# Editing an antibody Fv against a bacterial signal recognition particle target

The target was a Pseudomonadota protein annotated as RNA signal recognition particle, possibly a single domain of it.

Target sequence: MAYIDIFVAPVPSANREQYKKHCEIAAKLFKEYGAQDVVQCWGDDVPEGKVTSFPMAVKLKEGETVSSGWLIWPDKATRDAGMGKMMEDPRMQPDVNPMGFDGQRMIFGGFKNILES

Starting Fv: VH: QVQLVESGGGVVRPGRSLRLSCAASGFTFDFSSMNWVRQAPGKGLEWVAYIFSPTGTKYYRDSVKGRFTISRDDSKNTLYLQMNSLRTEDTAVYYCARSGFKYSKYGLQTYRMGVWGLGTTVTVSS VL: DIVMTQSPLSLSVTPGEPASISCRSSQSLDYLPWLTRLDWYLQKPGHSPQLLIYLASNRDSGVPDRFSGSGSGTEYTLKISRVEAEDVGVYYCMQSYKLPFTFGQGTKLEIK

Predicted starting complex, target first:
């Protein structure tokens, strides 16, 4: 029963490389703590929307790009322990692994897998 | 019931060593990150050392680095602080403290020092 | 190192009246939307410290709802809506945003 974390972040377009470096370190740690898969994406065709959209959800500013990604965990228990360890890990401290974006506008959540095809 | 009890404090001369112990009960040690915090007489709290549970990696405040060693023995549910080359400024009550996780309406959240021990007194004087 | 500055350092309050304690950090403690690395502790006379508020605004289990935490960035506040005799002690804020973890100087709360 896979468990999925999904996140969306507004990243200054000029910071793409710094953001990628941040994500590389985070991905190593997520896998170390039991994640099966870590995917990071850079916005390419992201509609602005009328009622809602990815840009609206993260309060995207001029000069920023929407980034998204997901983590696949074998189960919720592994995910909860892994996320707890990530939040404690000194290698994720801001001066050790700078994000390159406004973390206050990131959104994320955990999802149960209900369909695979 | 979750409890932390420190021992091993005492009165020693500068340059000597002490080993503090922190015995844990009511939880398993193997996934809890642990801290040592000290309080000099009449002063505030000062973080000393931290052992990060998943890797066993150890972190120290600069003033004790190279002199103090934090360690743990999961089979005994005990945290240690080996204090070498003690100085008068190391005089304090030493507390151990445990990190943890909680679910909240904001998801899974962590705290650094949710459970504290009773403290053990170290006095370094001539 | 991140410097944590509390004010006032001493506070004398009539029972039943509110109290407010400020904590300022030398840099932002915000990281993710609900991961503001600021905790509050109370040390009652003759006792070890105890956690009151974690991540700026979350009360620990068993902490009365008259205690509340707020703030973001570099400024944080602990409020007690109605001070009781058992609230006497020294209140500390602590940042765990980066190593080394650091505490404020403490605020001693006394009953008038």
């Amino acid at each position: 029963m896979a468990y999925i974390d999904i996140f969306v972040a507004p990243v200054p377009s000029a910071n793409r490389e710094q953001y990628k470096k941040h994500c590389e370190i985070a991905a190593k740690l997520f896998k170390e703590y039991g994640a099966q898969d870590v995917v990071q994406c850079w916005g390419d065709d992201v509609p602005e929307g009328k009622v809602t959209s990815f840009p609206m959800a993260v309060k995207l500013k001029e000069g920023e790009t929407v980034s998204s990604g997901w983590l696949i965990w074998p189960d919720k228990a592994t995910r909860d322990a892994g996320m707890g360890k990530m939040m404690e890990d000194p290698r994720m401290q801001p001066d050790v692994n700078p994000m390159g974006f406004d973390g206050q506008r990131m959104i994320f959540g955990g999802f149960k897998n209900i369909l695979e095809s | 019931q979750v409890q932390l009890v420190e021992s091993g404090g005492g009165v020693v001369r500068p340059g000597r060593s002490l080993r503090l112990s922190c015995a844990a009960s009511g939880f398993t040690f193997d996934f809890s990150s642990m801290n040592w915090v000290r309080q000099a007489p009449g002063k505030g709290l000062e973080w000393v050392a931290y052992i990060f549970s998943p890797t066993g990696t150890k972190y120290y405040r600069d003033s004790v680095k190279g002199r103090f060693t934090i360690s743990r023995d999961d089979s005994k549910n005990t945290l240690y602080l080996q204090m070498n080359s003690l100085r008068t400024e190391d005089t304090a009550v030493y507390y151990c403290a445990r990190s943890g996780f909680k679910y909240s309406k904001y998801g899974l959240q962590t705290y650094r020092m949710g459970v504290w021990g009773l403290g053990t007194t170290v006095t370094v004087s001539s | 190192d991140i410097v944590m500055t509390q004010s006032p350092l001493s506070l004398s309050v009539t029972p039943g009246e509110p109290a407010s304690i400020s904590c300022r950090s030398s840099q932002s403690l915000d990281y993710l939307p609900w991961l503001t690395r600021l905790d509050w502790y109370l040390q009652k006379p003759g006792h070890s410290p105890q956690l009151l508020i974690y991540l700026a605004s979350n009360r620990d289990s068993g902490v009365p709802d008259r205690f509340s935490g707020s703030g973001s960035g570099t400024e944080y506040t602990l409020k007690i809506s109605r001070v009781e005799a058992e609230d006497v002690g020294v209140y500390y804020c602590m940042q765990s945003y980066k190593l080394p973890f650091t505490f404020g100087q403490g605020t001693k709360l006394e009953i008038k």

The site consisted mainly of helices and loops. The heavy chain faced Tyr33 and the stretch from Asp80 to Pro90, while the light chain reached from Met87 to Phe108. Antibody residues carry H: or L: and are numbered sequentially along each chain; unprefixed residues are the target's. All structures and binding effects here are model predictions, and experiments might show otherwise.

## Design 1: L:L32A + L:K98Y

The binder with L:L32A + L:K98Y was a weaker predicted hit than the starting Fv, which remained the working design. L:Leu32 had rested against Gly103 and Met106, its backbone hydrogen-bonded to Gln104, and L:Lys98 had met Asp95. The variant could not be placed reliably. Losing either hydrophobic bulk or a favorable charge could have hurt.

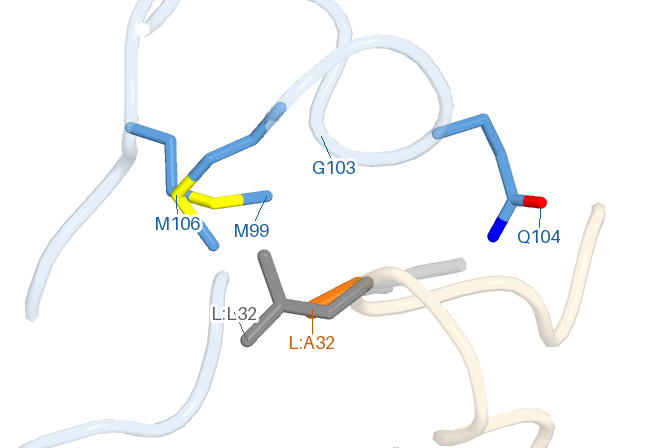
L:L32A, with the old side chain gray, the new one orange, and target Met99, Gly103, Gln104 and Met106 blue. The close-ups each come from a single predicted structure, whose polar contacts are dashed; some don't hold up in repeat predictions, and the text doesn't count them.

## Design 2: H:T55R

For H:T55R, the computed result was weaker binding. H:Thr55 had only grazed Glu32 and Arg91. A long cationic side chain may have been unwelcome near Arg91, but there was no trustworthy pose to check this against.

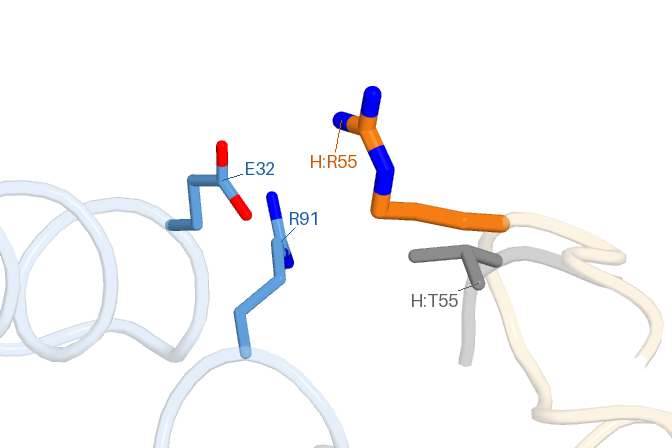
H:T55R beside Glu32 and Arg91.

## Design 3: H:S33A

What H:S33A did, in the model, was reduce binding. H:Ser33 had lain just within reach of Glu88. The variant's placement was uncertain, but since alanine lacks only the hydroxyl, a polar group near that carboxylate probably helped.

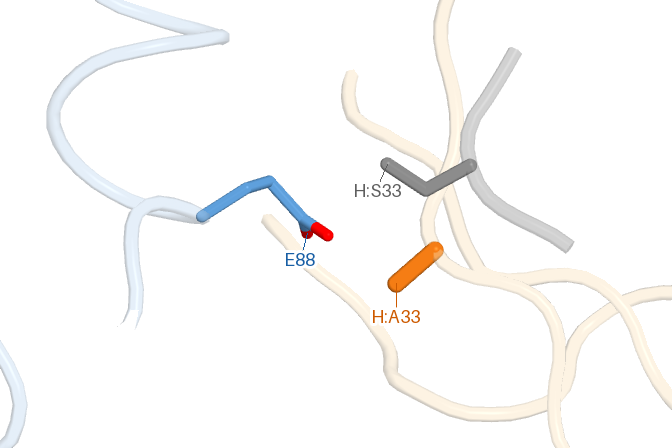
H:S33A beside Glu88.

## Design 4: H:Y50I

With H:Y50I, predicted binding went down sharply. H:Tyr50 had merely brushed Glu88 and Pro90, too little to explain the drop, and no dependable complex emerged. Its ring may have supported the surrounding loops in a way branched isoleucine could not.

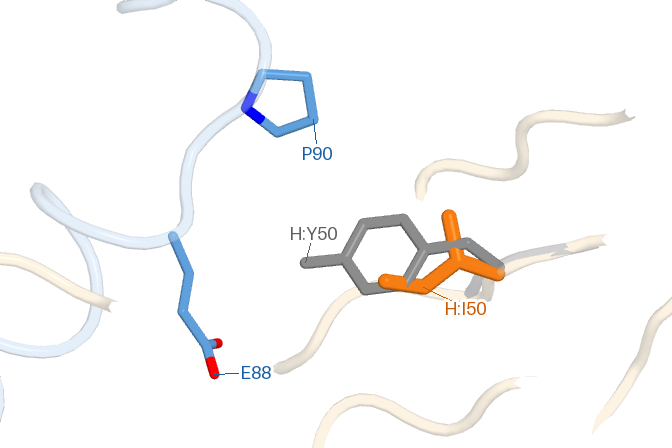
H:Y50I laid onto the earlier design's pose, with Glu88 and Pro90.

## Design 5: H:Y50I + L:P33Q

The binder with H:Y50I + L:P33Q was predicted to be far weaker than the working design. L:Pro33 had leaned on Gln104, and the new contacts could not be established. Because H:Y50I was already very costly alone, this said little about the glutamine.

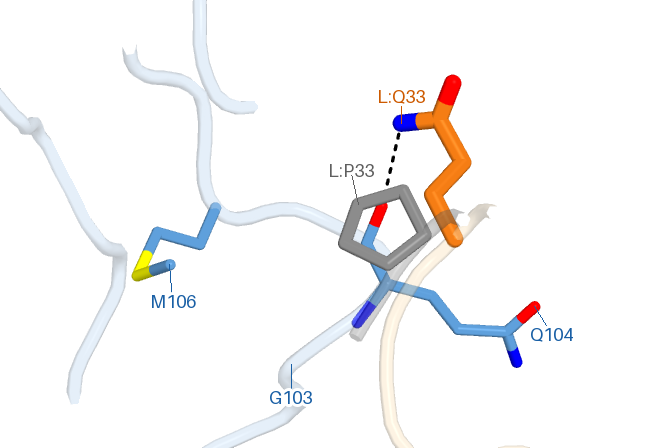
L:P33Q near Gly103, Gln104 and Met106.

## Design 6: H:P54M

Computed binding for H:P54M was essentially unaltered. Methionine lay against Tyr33 and Lys85 as proline had, while H:Leu108 lost contact with Asp80. The longer side chain found no new partner and was not kept.

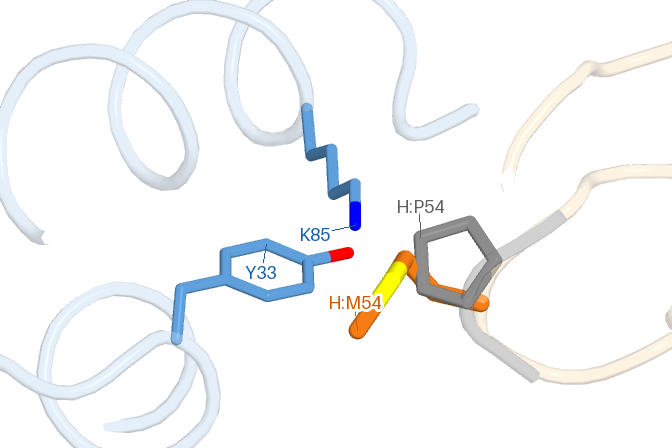
H:P54M with Tyr33 and Lys85.

## Design 7: H:P54Q

What H:P54Q did was leave predicted binding about where it was. Glutamine stayed against Lys85 and hydrogen-bonded to it, but gave up Tyr33. The trade appeared even, and proline stayed.

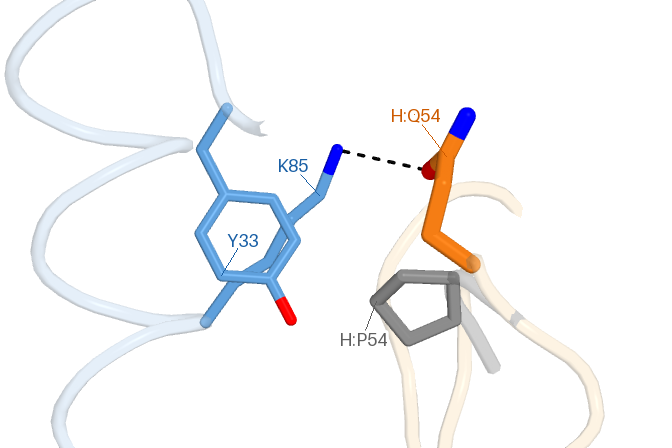
H:P54Q with Tyr33 and Lys85.

## Design 8: H:T110S

With H:T110S, modelled binding stayed roughly put. H:Thr110 had sat against Gly84 and Met87, whereas serine only skimmed those two and Glu88. The threonine was retained, though its methyl group seemed to contribute little.

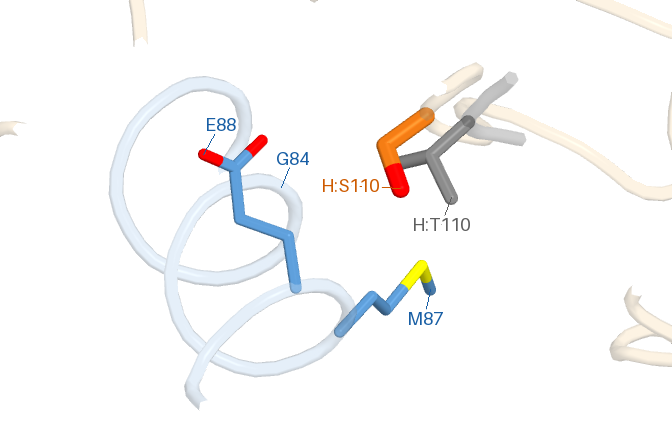
H:T110S near Gly84, Met87 and Glu88.

## Design 9: L:P33S

The binder with L:P33S was a stronger predicted hit and became the working design. Serine met Gln104 just as proline had. Elsewhere, H:Leu108 exchanged Asp80 for Met87, against which H:Thr110 no longer packed. Releasing proline's backbone constraint may have let the interface settle, with leucine finding a more suitable, nonpolar neighbor.

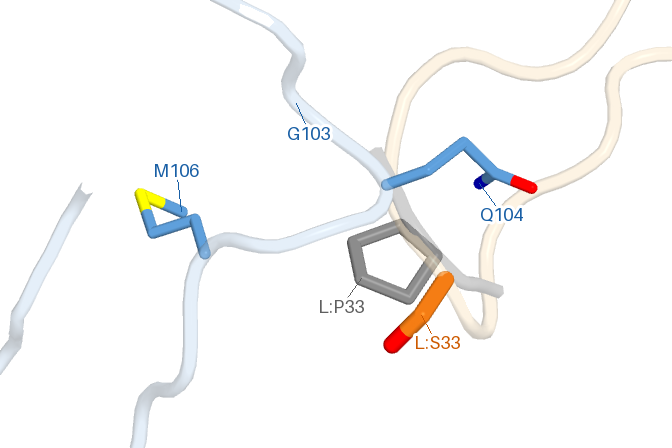
L:P33S near Gly103, Gln104 and Met106.

## Design 10: H:G100R

For H:G100R, computed binding was little changed. H:Gly100 had been marginally in touch with Glu88, yet arginine formed no lasting target contact despite its complementary charge. H:Phe31 gained Ala81 and H:Ser33 a backbone hydrogen bond to Glu88, perhaps offset by H:Phe101 and H:Leu108 leaving Gly84. The edit was dropped.

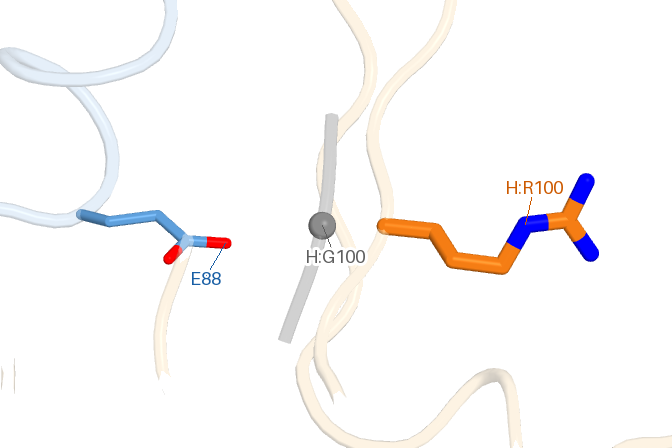
H:G100R beside Glu88.

## Design 11: L:Y31W

L:Y31W basically left predicted binding as it was. In the working design, L:Tyr31 rested on Met99. The larger tryptophan also reached Pro94 and made a backbone hydrogen bond to Gln104, while H:Thr110 regained Met87 and H:Arg112 bonded to the Glu88 backbone. These additions brought no evident benefit, so tyrosine stayed.

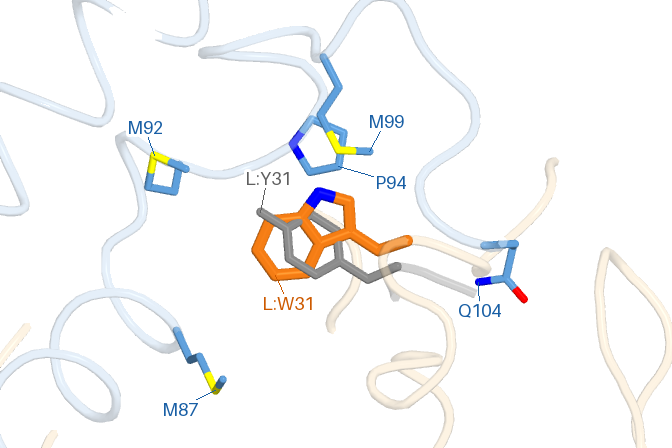
L:Y31W among Met87, Met92, Pro94, Met99 and Gln104.

## Design 12: H:T110S

With H:T110S, now on the L:P33S background, expected binding held about level. Threonine was only brushing Met87, and serine made no persistent contact. The methyl again looked dispensable, and the edit was not adopted.

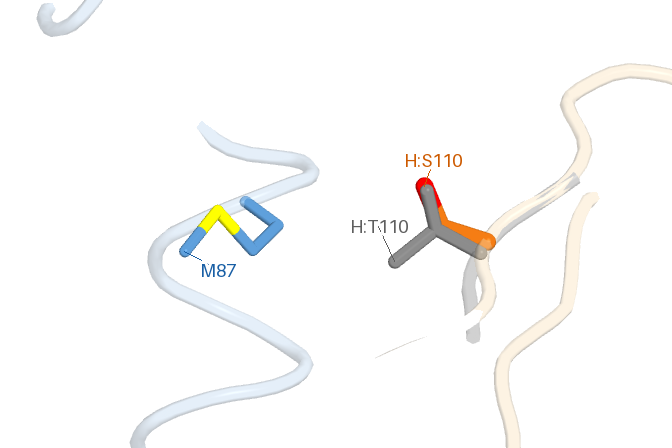
H:T110S beside Met87.

## Design 13: L:L99F

The Fv with L:L99F was predicted to bind more strongly and became the working design. Phenylalanine kept leucine's packing against Gln93 but lost the backbone hydrogen bond. H:Thr110 recovered Met87, the L:Tyr31 backbone bonded to Gln104, and H:Leu108 left Gly84. A flat ring may have suited the glutamine better, though the shifts elsewhere could also have contributed.

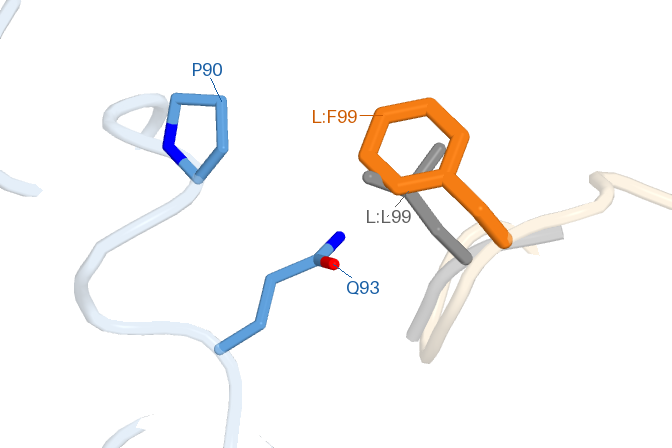
L:L99F with Pro90 and Gln93.

## Design 14: H:Y103V + L:F101S

Computed binding for H:Y103V + L:F101S was weaker. H:Tyr103 had grazed Lys76, Arg79 and Asp80, and valine settled against Asp80. Serine lost the faint contact of L:Phe101 with Gln93. H:Pro54 gained Tyr33, but H:Tyr50 left Pro90, and the hydrogen bonds from H:Ser33 to Glu88 and L:Tyr31 to Gln104 disappeared. Either aromatic ring might have been bracing the loops.

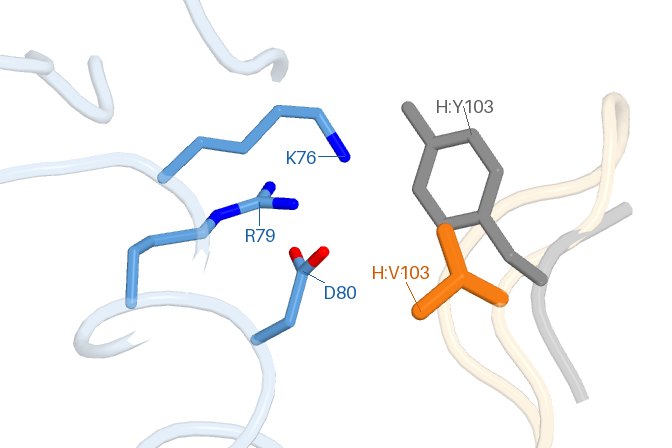
H:Y103V near Lys76, Arg79 and Asp80.

## Design 15: L:T36L

What L:T36L did was greatly reduce predicted binding. Neither residue held a steady target contact, and the changes elsewhere, H:Pro54 gaining Tyr33 and H:Tyr50 losing Pro90, hardly explained so large a fall. The small, polar threonine may have helped shape CDR-L1.

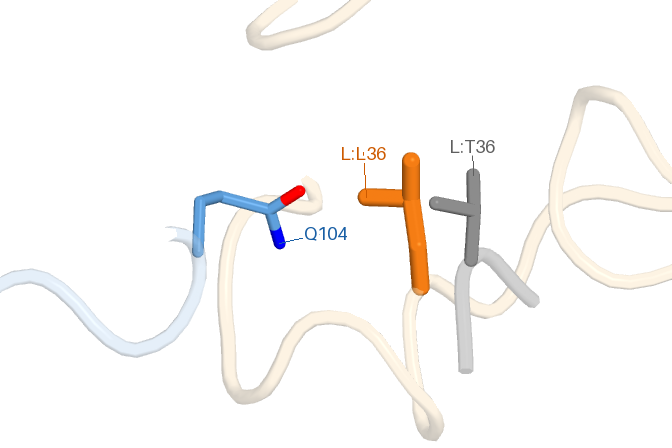
L:T36L with Gln104.

## Design 16: H:F101Y + H:Q109L

With H:F101Y + H:Q109L, predicted binding went up substantially, and both edits entered the working design. H:Phe101 had scarcely reached Asp80, whereas tyrosine lay against Glu88. Neither H:Gln109 nor its replacement engaged the target steadily. The backbones of H:Phe31 and H:Ser53 gained hydrogen bonds to Lys85, H:Pro54 traded Lys85 for Tyr33, and H:Tyr50 released Pro90 and the Glu88 backbone.

The more polar ring may have suited Glu88, or leucine may have reshaped CDR-H3. Neither edit was tried alone, so the credit belonged to the pair.

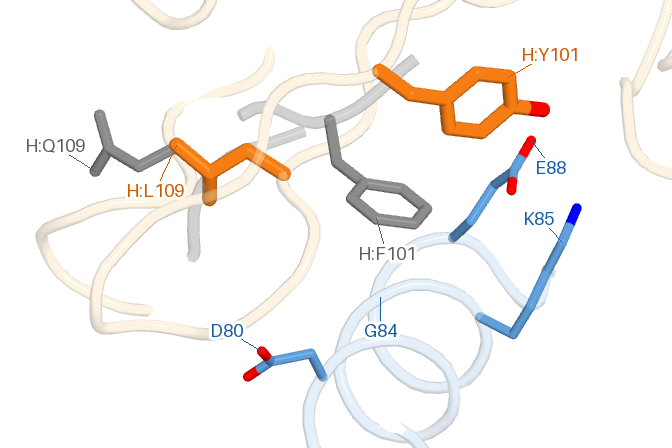
H:F101Y + H:Q109L with Asp80, Gly84, Lys85 and Glu88.

## Design 17: H:F52K + L:S33N

The binder with H:F52K + L:S33N was a far weaker predicted hit than the working design. H:Phe52 had spanned Lys85, Glu88, Asp89 and Pro90, and L:Ser33 had met Gln104. The variant had no reliable pose. Replacing a broad ring with a flexible cation near Lys85 was a plausible cause, but the asparagine could not be ruled out.

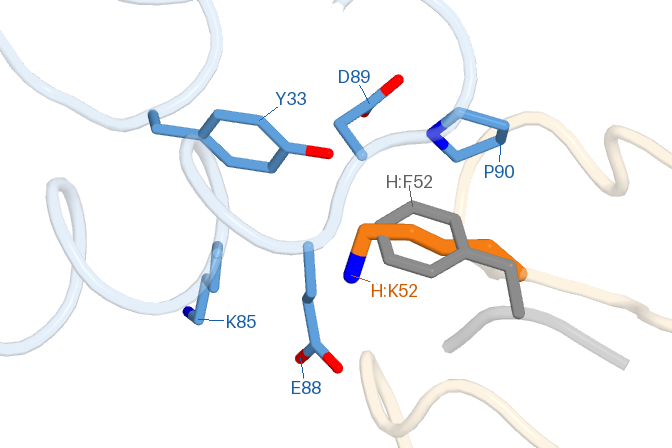
H:F52K among Tyr33, Lys85, Glu88, Asp89 and Pro90.

## The resulting Fv and the target's preferences

Design 16 was the best overall, carrying L:P33S + L:L99F + H:F101Y + H:Q109L. It had a confidently modelled interface and far better predicted binding than the start.

Final Fv: VH: QVQLVESGGGVVRPGRSLRLSCAASGFTFDFSSMNWVRQAPGKGLEWVAYIFSPTGTKYYRDSVKGRFTISRDDSKNTLYLQMNSLRTEDTAVYYCARSGYKYSKYGLLTYRMGVWGLGTTVTVSS VL: DIVMTQSPLSLSVTPGEPASISCRSSQSLDYLSWLTRLDWYLQKPGHSPQLLIYLASNRDSGVPDRFSGSGSGTEYTLKISRVEAEDVGVYYCMQSYKFPFTFGQGTKLEIK

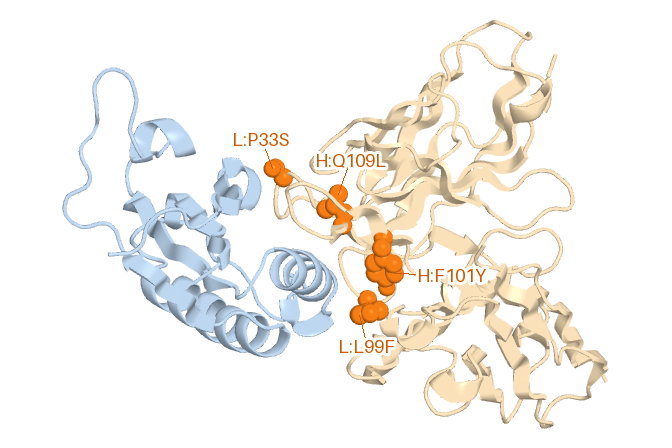
The whole final complex, with the target pale blue, the binder pale orange and side chains that differ from the start as orange spheres.

The predictions favored a heavy chain gathered around Lys85 and Glu88. Glu88 took hydrogen bonds from the small hydroxyl residues H:Ser33 and H:Ser99, with H:Arg112 holding its backbone, while Lys85 bonded to the antibody main chain. Aromatic rings supplied much of the packing: H:Phe31 on Lys85, H:Phe52 from Lys85 to Pro90, H:Tyr59 on Pro90, and H:Tyr101, introduced together with H:Leu109, on Glu88.

On the light chain, they favored hydrophobic cover for Met87, Met99, Met106 and Phe108, provided by L:Tyr31, L:Leu32, L:Trp34 and L:Leu35. Serine was preferred to proline at L:33 beside Gln104, and phenylalanine to leucine at L:99 beside Pro90 and Gln93.

The substitutions tried at H:54, H:100, H:110 and L:31 made little predicted difference, even when they added contacts. The models argued against removing the H:Ser33 hydroxyl or putting arginine at H:55, and, from paired edits only, for caution in replacing H:Phe52 or L:Leu32. Among single edits they most strongly disfavored H:Y50I and L:T36L, both at positions that had little or no target contact when edited.